Shaping a Minibinder Against Molybdopterin Synthase

The target was the catalytic subunit of molybdopterin synthase from Gammaproteobacteria: MEIQLSETPFDPYALLRDFEREPDHLRAHFGAASLFIGTMRDFNEGEAVESLWLEHYPRMTEHELQRIAQEVQQSAPFKRGLIVHRVGHIVPGETIVLIGTWSCHRAEAITATSRMIEALKHRAPFWKKEQRGTKSHWVESNTSGSGINVASKPVKT

The starting design was a 67-residue minibinder: SELERLKRSLDRLDEEIRNADVEEARRRVNEWIEENEGAMDRLSEEDLERMFGFFLEFWPRVWRRKR

Computed backbone of the complex, before any changes:
């Protein structure tokens, strides 16, 4: 399992290509890859969003991401995995997260990626600040479209 | 022990921010981390794992405050 936190923009397709070219990536042993790319939208709650600031404590974030990966591995075993998460200043269109899982069969890969996405949303210890025009505010909850507060990120006012 | 002191300190923080807005909670949590980073660096690897576990159980409760 590889976990990276990036303070600068990254190209998820280049990272995937490089990851799959590593000696530890035994391509002939895998029958499935499941990939998720999350990107920053230019709106939230019907308003334009010009930028996002993700603030975190690096040691805690790294620890929680490792714990998430271990828990998912036990419930949906995958052979190889990658998480790259953006932090710091993010602008619309940039990639926020890349998740990849590789397994023998599609069920494990799809399930593992899905569970990692949900766990990141609930548990990743981020403070999130949005810039909307001349105003900025710390996000008080992560609205996932369900109305249930499941955020592990800063709540906005 | 130092682990037990850190745990009690985290529990006190949890109570102090129960009714805080997000900006105050962020400030208090970041202050707690800054004040206790040195103590956490002195923990054994096993105790540090346990301390991170306590912090990550605490983290969801930061967001229990209604909007």
């Amino acid at each position: 399992m590889e976990i990276q936190l990036s303070e600068t923009p990254f190209d998820p397709y280049a990272l995937l290509r490089d990851f799959e070219r590593e000696p530890d990536h035994l391509r002939a042993h895998f029958g499935a890859a499941s990939l998720f790319i999350g990107t920053m939208r230019d709106f939230n709650e019907g308003e334009a969003v010009e930028s996002l600031w993700l603030e975190h404590y690096p040691r805690m974030t790294e620890h929680e991401l490792q714990r998430i990966a271990q828990e998912v591995q036990q419930s949906a075993p995958f052979k190889r995995g990658l998480i790259v998460h953006r932090v710091g200043h993010i602008v619309p269109g940039e990639t926020i997260v890349l998740i990849g899982t590789w397994s023998c069969h599609r069920a494990e890969a799809i399930t593992a990626t899905s569970r990692m996405i949900e766990a990141l949303k609930h548990r990743a210890p981020f403070w999130k600040k949005e810039q909307r025009g001349t105003k900025s505010h710390w996000v008080e909850s992560n609205t996932s479209g369900s109305g249930i507060n499941v955020a592990s990120k800063p709540v906005k006012t | 022990s130092e682990l037990e002191r850190l745990k009690r300190s985290l529990d006190r923080l949890d109570e102090e921010i129960r009714n805080a807005d997000v900006e105050e909670a962020r400030r208090r949590v970041n202050e707690w981390i800054e004040e206790n980073e040195g103590a956490m660096d002195r923990l054994s690897e096993e105790d540090l794992e346990r301390m991170f576990g306590f912090f990550l159980e605490f983290w969801p409760r930061v967001w229990r405050r209604k909007r």

The site on the target comprised a helical patch around Arg59, Met60, His63 and Glu64, strand residues Glu55, Trp127 and Trp138, and loops bearing Tyr57, Phe126 and Glu140. The binder met it with its second and third helices. All structures and outcomes here came from computation, and no binding was measured. Each variant was compared with the parent, the best design up to that point.

The first variant changed binder arginine 26 to phenylalanine and glutamate 49 to tyrosine, and was predicted to be very harmful. In the parent, Arg26 in the second helix formed a salt bridge with target Glu55 and lay against Trp127 and Trp138, while Glu49 in the third hydrogen-bonded to target His63. The variant could not be placed reliably. Phenylalanine cannot form a salt bridge, but either swap may have been responsible.

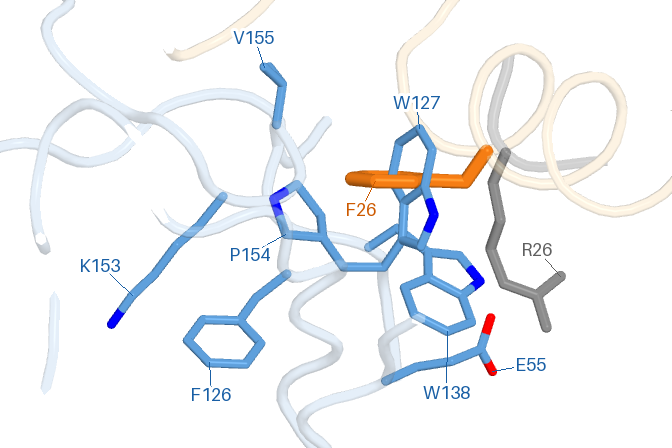
Arginine 26 to phenylalanine, laid onto the parent's pose near target Glu55, Trp127 and Trp138, with the old side chain gray, the new one orange and target residues blue. Dashes in these pictures mark polar contacts in a single prediction; the description keeps to bonds found in a majority of the models.

Swapping glutamate 49 to serine and phenylalanine 52 to tyrosine was predicted to be very helpful. Ser49 kept a hydrogen bond to target His63. Tyr52 preserved the ring's contacts with target Arg59, Met60 and His63 and added a hydrogen bond to Arg59, suggesting that this partly polar surface suited a ring with a hydroxyl. Binder Asn30 also gained a hydrogen bond to target Tyr57. The variant became the parent.

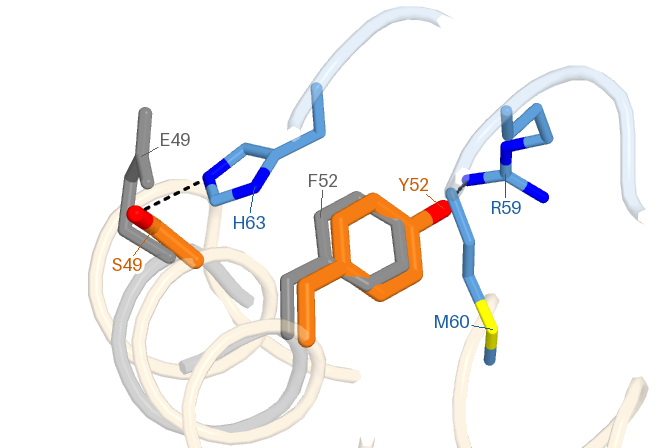
Phenylalanine 52 to tyrosine and glutamate 49 to serine, with target Arg59, Met60 and His63.

Glutamate 23 to leucine, combined with arginine 26 to histidine, was predicted to be strongly harmful. Both original residues had touched target Trp138, and no dependable pose remained. Histidine is shorter than arginine and mostly uncharged, so it was probably a poor partner for target Glu55.

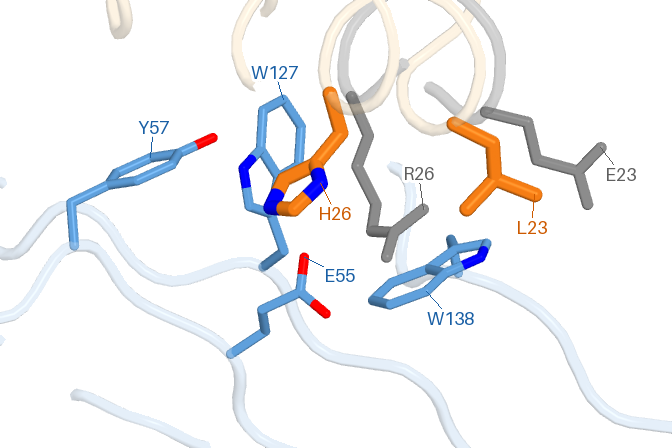
Arginine 26 to histidine and glutamate 23 to leucine, laid onto the parent's pose near target Glu55, Trp127 and Trp138.

Changing binder proline 60 to glutamine and arginine 67 to glutamine was predicted to be harmless. Neither original residue had a steady contact. Gln60, in the third helix, grazed target Glu64, His122 and Arg123, and the terminal Gln67 met target Thr143, but binder Trp59 and Val62 lost contacts. The parent was retained.

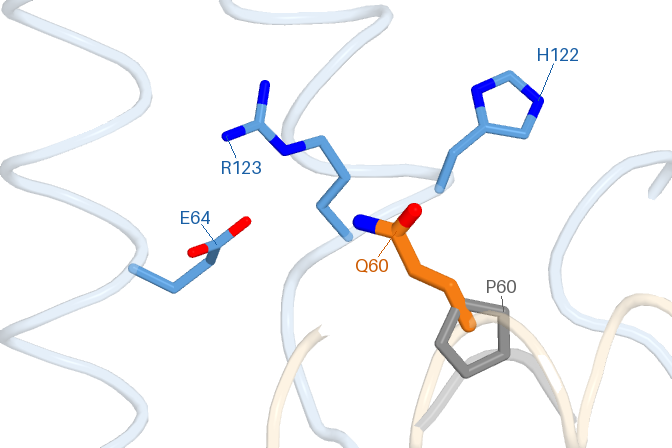
Proline 60 to glutamine, with target Glu64, His122 and Arg123.

Leucine 56 to histidine with tryptophan 63 to tyrosine was predicted to be harmful. His56 still touched target Glu64 but lost Pro125. Tyr63 gained a hydrogen bond to the backbone of target Phe126 and stayed against Trp127 and Glu140, yet gave up Ser141 and Asn142. The new bond apparently did not repay the lost packing.

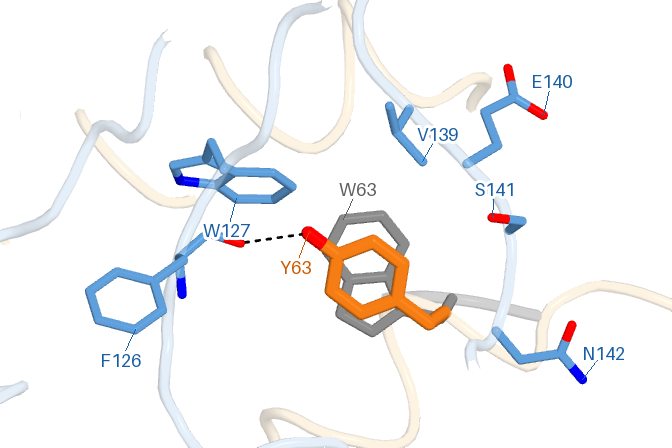
Tryptophan 63 to tyrosine, with target Phe126, Trp127, Glu140, Ser141 and Asn142.

Three swaps in the third helix, glycine 53 to threonine, proline 60 to glutamine and tryptophan 63 to arginine, were together predicted to be helpful. Thr53 hydrogen-bonded to target His63, where glycine had made no steady contact. Gln60 now bonded to target Glu64 and the backbone of Arg123. Arg63 remained against target Trp127 while bonding to the backbone of Phe126, Val139 and Glu140, a role suited to arginine's long reach and multiple donors. No swap could be credited alone, and all were carried into the new parent.

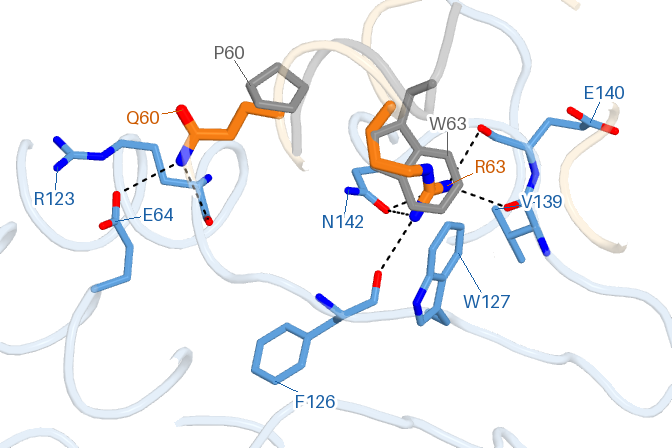
Tryptophan 63 to arginine and proline 60 to glutamine, with target Glu64, Arg123, Phe126, Trp127, Val139 and Glu140.

Replacing arginine 26 with threonine, phenylalanine 55 with glutamine and glutamine 60 with leucine was predicted to be severely harmful. The swaps removed the charge facing target Glu55, the ring against target Tyr57 and Met60, and the amide bonded to target Glu64. The pose became uncertain, as it had whenever Arg26 was replaced, although that residue was never changed alone.

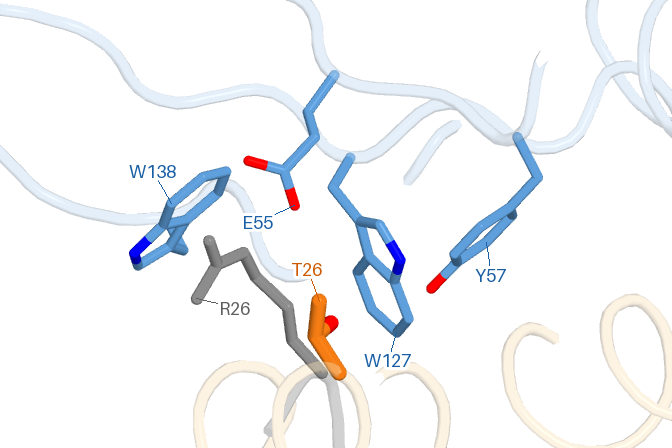
Arginine 26 to threonine, laid onto the parent's pose near target Glu55, Trp127 and Trp138.

Valine 22 to isoleucine, paired with leucine 56 to valine, was predicted to be helpful. Ile22 touched the same target residues as before, Trp127, Trp138 and Glu140, perhaps filling the space better. The smaller Val56 kept target Met60 and Glu64 but released His63 and Pro125, so losing Pro125 was not necessarily costly. Binder Glu57 gained a salt bridge with target Arg67. This variant took over as parent.

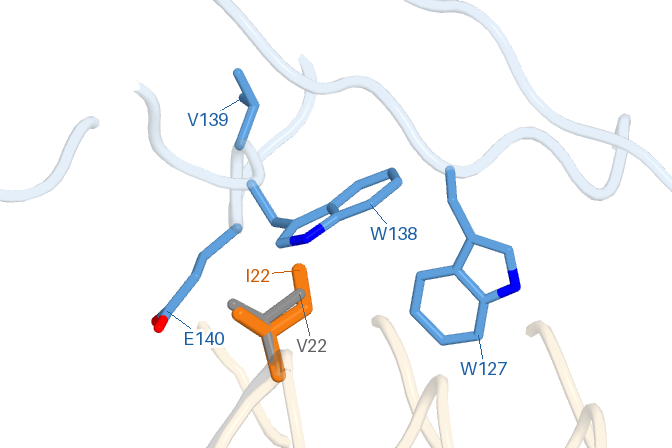
Valine 22 to isoleucine, with target Trp127, Trp138 and Glu140.

A large harmful effect was predicted for glutamate 23 to isoleucine, alanine 25 to valine and asparagine 30 to alanine, all in the second helix. Val25 leaned more fully on target Trp127, but Ile23 lost Trp138, and Ala30 could not make asparagine's hydrogen bonds to target Glu55 and Tyr57. Binder Glu57 and Gln60 also lost polar contacts. Greater hydrophobicity seemed a poor exchange for these bonds.

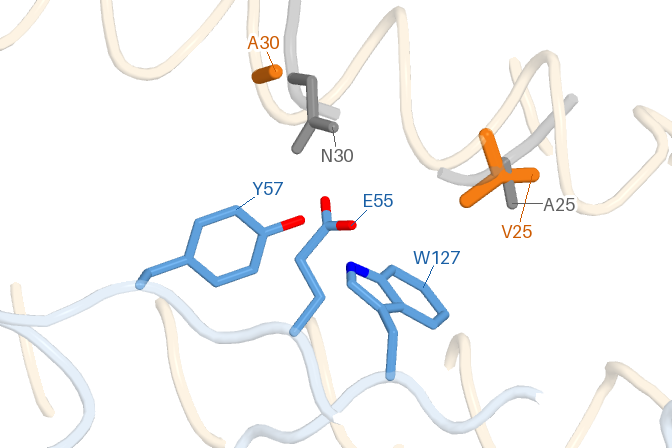
Asparagine 30 to alanine and alanine 25 to valine, with target Glu55, Tyr57 and Trp127.

Glutamate 37 to lysine and aspartate 41 to glutamine were predicted to be harmless as a pair. Position 37 had no steady contact in either form. Gln41 gave up the salt bridge to target Arg59, which therefore appeared dispensable. The parent stayed.

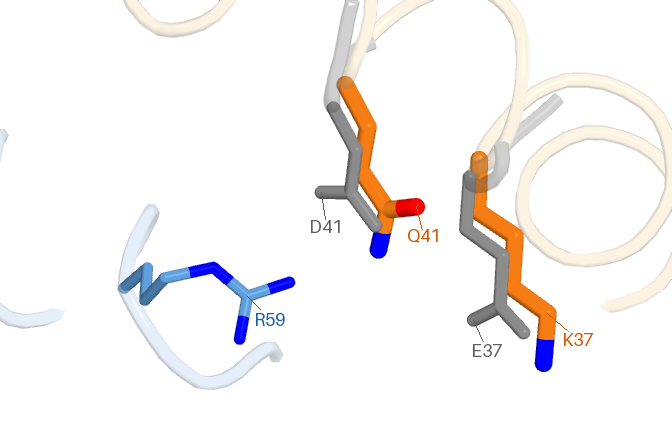
Aspartate 41 to glutamine and glutamate 37 to lysine, with target Arg59.

The variant with binder arginine 50 to alanine and arginine 67 to glutamine was predicted to be very harmful. Neither position held the target steadily before or after, so direct contacts did not explain the result. Elsewhere, binder Asn30 lost its hydrogen bond to target Tyr57 and binder Phe55 left the same ring, suggesting an indirect shift.

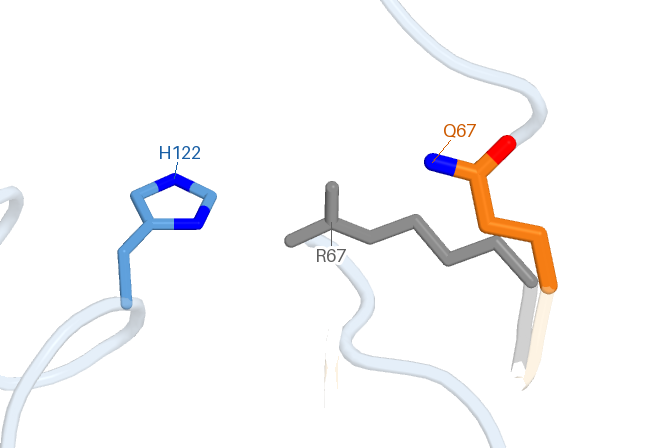
Binder arginine 67 to glutamine, with target His122.

Predictions rated glutamate 23 to tyrosine with lysine 66 to arginine as harmless. Tyr23 rested on target Trp138 as glutamate had, and Arg66 made fuller contact with target Glu140. With no clear gain, neither swap was kept.

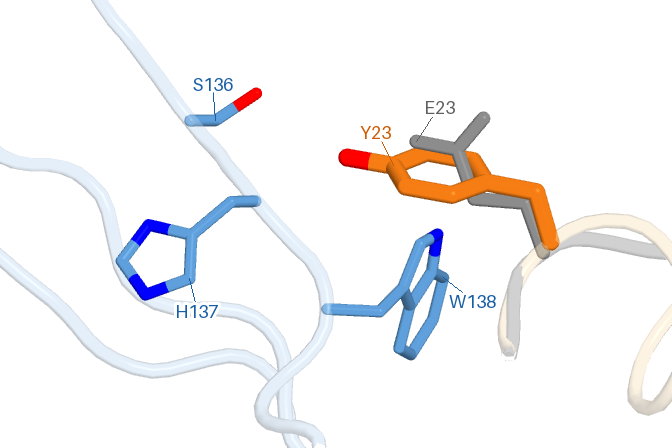
Glutamate 23 to tyrosine, with target Ser136, His137 and Trp138.

Alanine 25 to glycine together with tyrosine 52 to phenylalanine was predicted to be strongly harmful. Gly25 lost a light contact with target Trp127, and glycine tends to weaken helices. Phe52 kept target Arg59, Met60 and His63 and added Tyr57, while binder Asn30 and Thr53 lost their hydrogen bonds to Tyr57 and His63, respectively. Tyr52 no longer bonded to Arg59 in this parent, so loss of that bond was not the explanation.

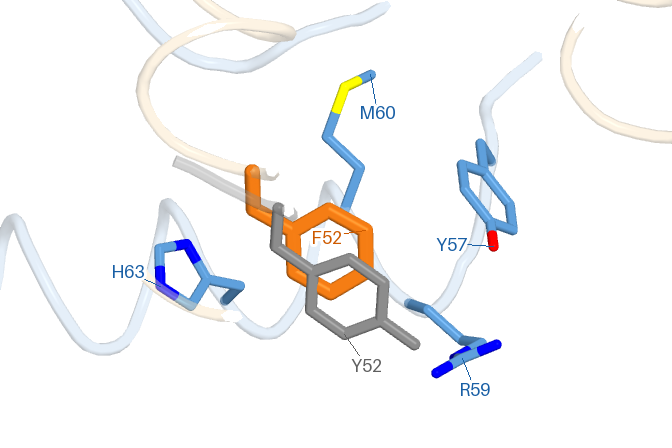
Tyrosine 52 to phenylalanine, with target Tyr57, Arg59, Met60 and His63.

Combining binder aspartate 41 to glutamine with arginine 67 to glutamine was predicted to be harmless, and the parent stood. The bridge to target Arg59 again disappeared, and Gln67 only brushed target Ser141. This tolerance of Gln67 pointed to Ala50 as the likelier cause of the earlier setback.

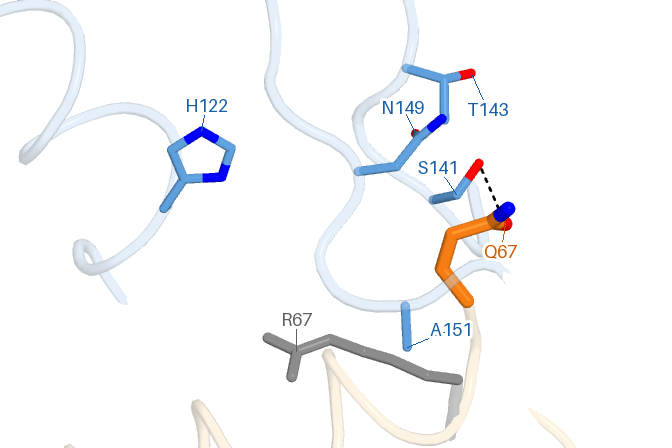
Binder arginine 67 to glutamine, with target His122, Ser141 and Thr143.

Aspartate 41 to glutamine, phenylalanine 54 to tyrosine and lysine 66 to leucine were jointly predicted to be harmless. Gln41 traded the salt bridge for a faint contact with target Arg59, and position 54 stayed clear of the target. Leu66 reached target Trp127, but binder Val29 lost that ring and Glu23 lost Trp138, perhaps offsetting the gain. The swaps were not adopted.

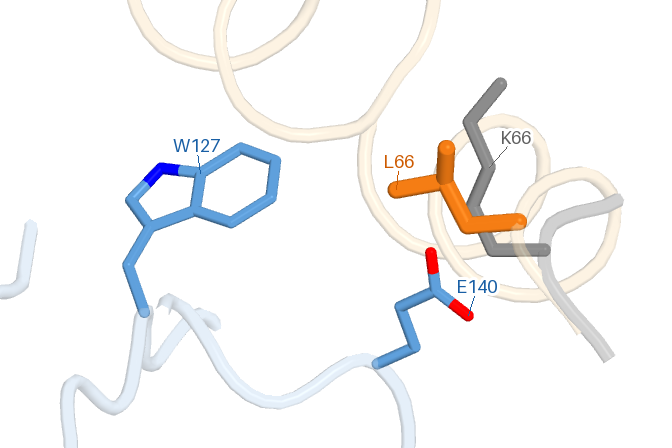
Lysine 66 to leucine, with target Trp127 and Glu140.

Swapping serine 49 to histidine, threonine 53 to serine and phenylalanine 55 to histidine was predicted to be highly harmful. His49 touched target His63 without the former backbone hydrogen bond, although Ser53 kept its own bond to that residue. The more polar His55 held target Met60 but lost Tyr57. Binder Asn30 also lost its bond to Tyr57, and binder Glu57 its bridge to target Arg67, suggesting a broad loosening.

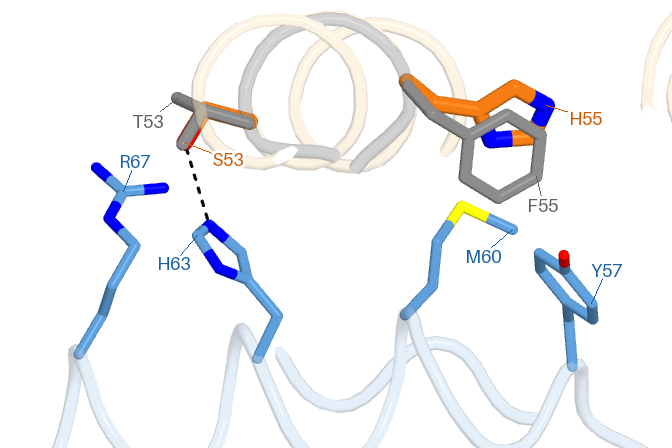
Threonine 53 to serine and phenylalanine 55 to histidine, with target Tyr57, Met60, His63 and Arg67.

The best design overall was the parent carrying Ile22, Ser49, Tyr52, Thr53, Val56, Gln60 and Arg63. It was predicted to be far better than the start, with a confidently modelled interface: SELERLKRSLDRLDEEIRNADIEEARRRVNEWIEENEGAMDRLSEEDLSRMYTFFVEFWQRVRRRKR

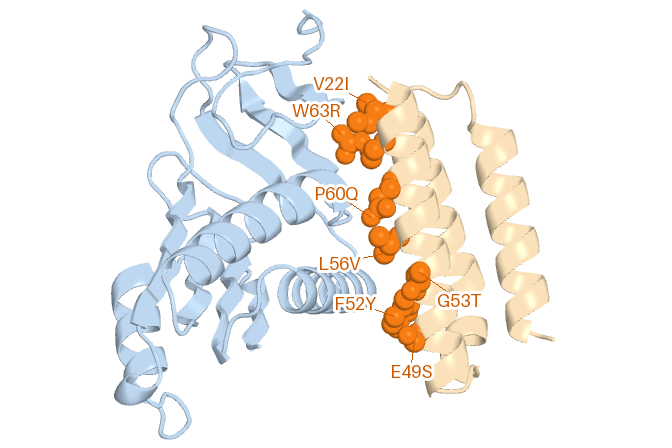
The final complex, with the target pale blue, the binder pale orange and side chains that differ from the start as orange spheres.

For this target, the predictions favored hydrophobic contact framed by well-placed polar groups. Binder Ile22, Val29 and Trp59 covered target Trp127, while Tyr52, Phe55 and Val56 gathered around target Met60. The favored polar residues were arginine at binder position 26 for target Glu55, asparagine at 30 for Glu55 and Tyr57, small hydroxyl residues at 49 and 53 beside His63, glutamine at 60 for Glu64, and arginine at 63 for the backbone around Phe126 and Glu140.

The predictions disfavored variants that replaced binder Arg26 or Arg50, put glycine at 25, or put polar residues at 55 or histidine at 56. Every variant that lost the bond from binder Asn30 to target Tyr57 fared far worse, whereas binder positions 37, 41, 54, 66 and 67 tolerated the swaps tried. Because swaps always came in groups, each preference for a single position remained an inference.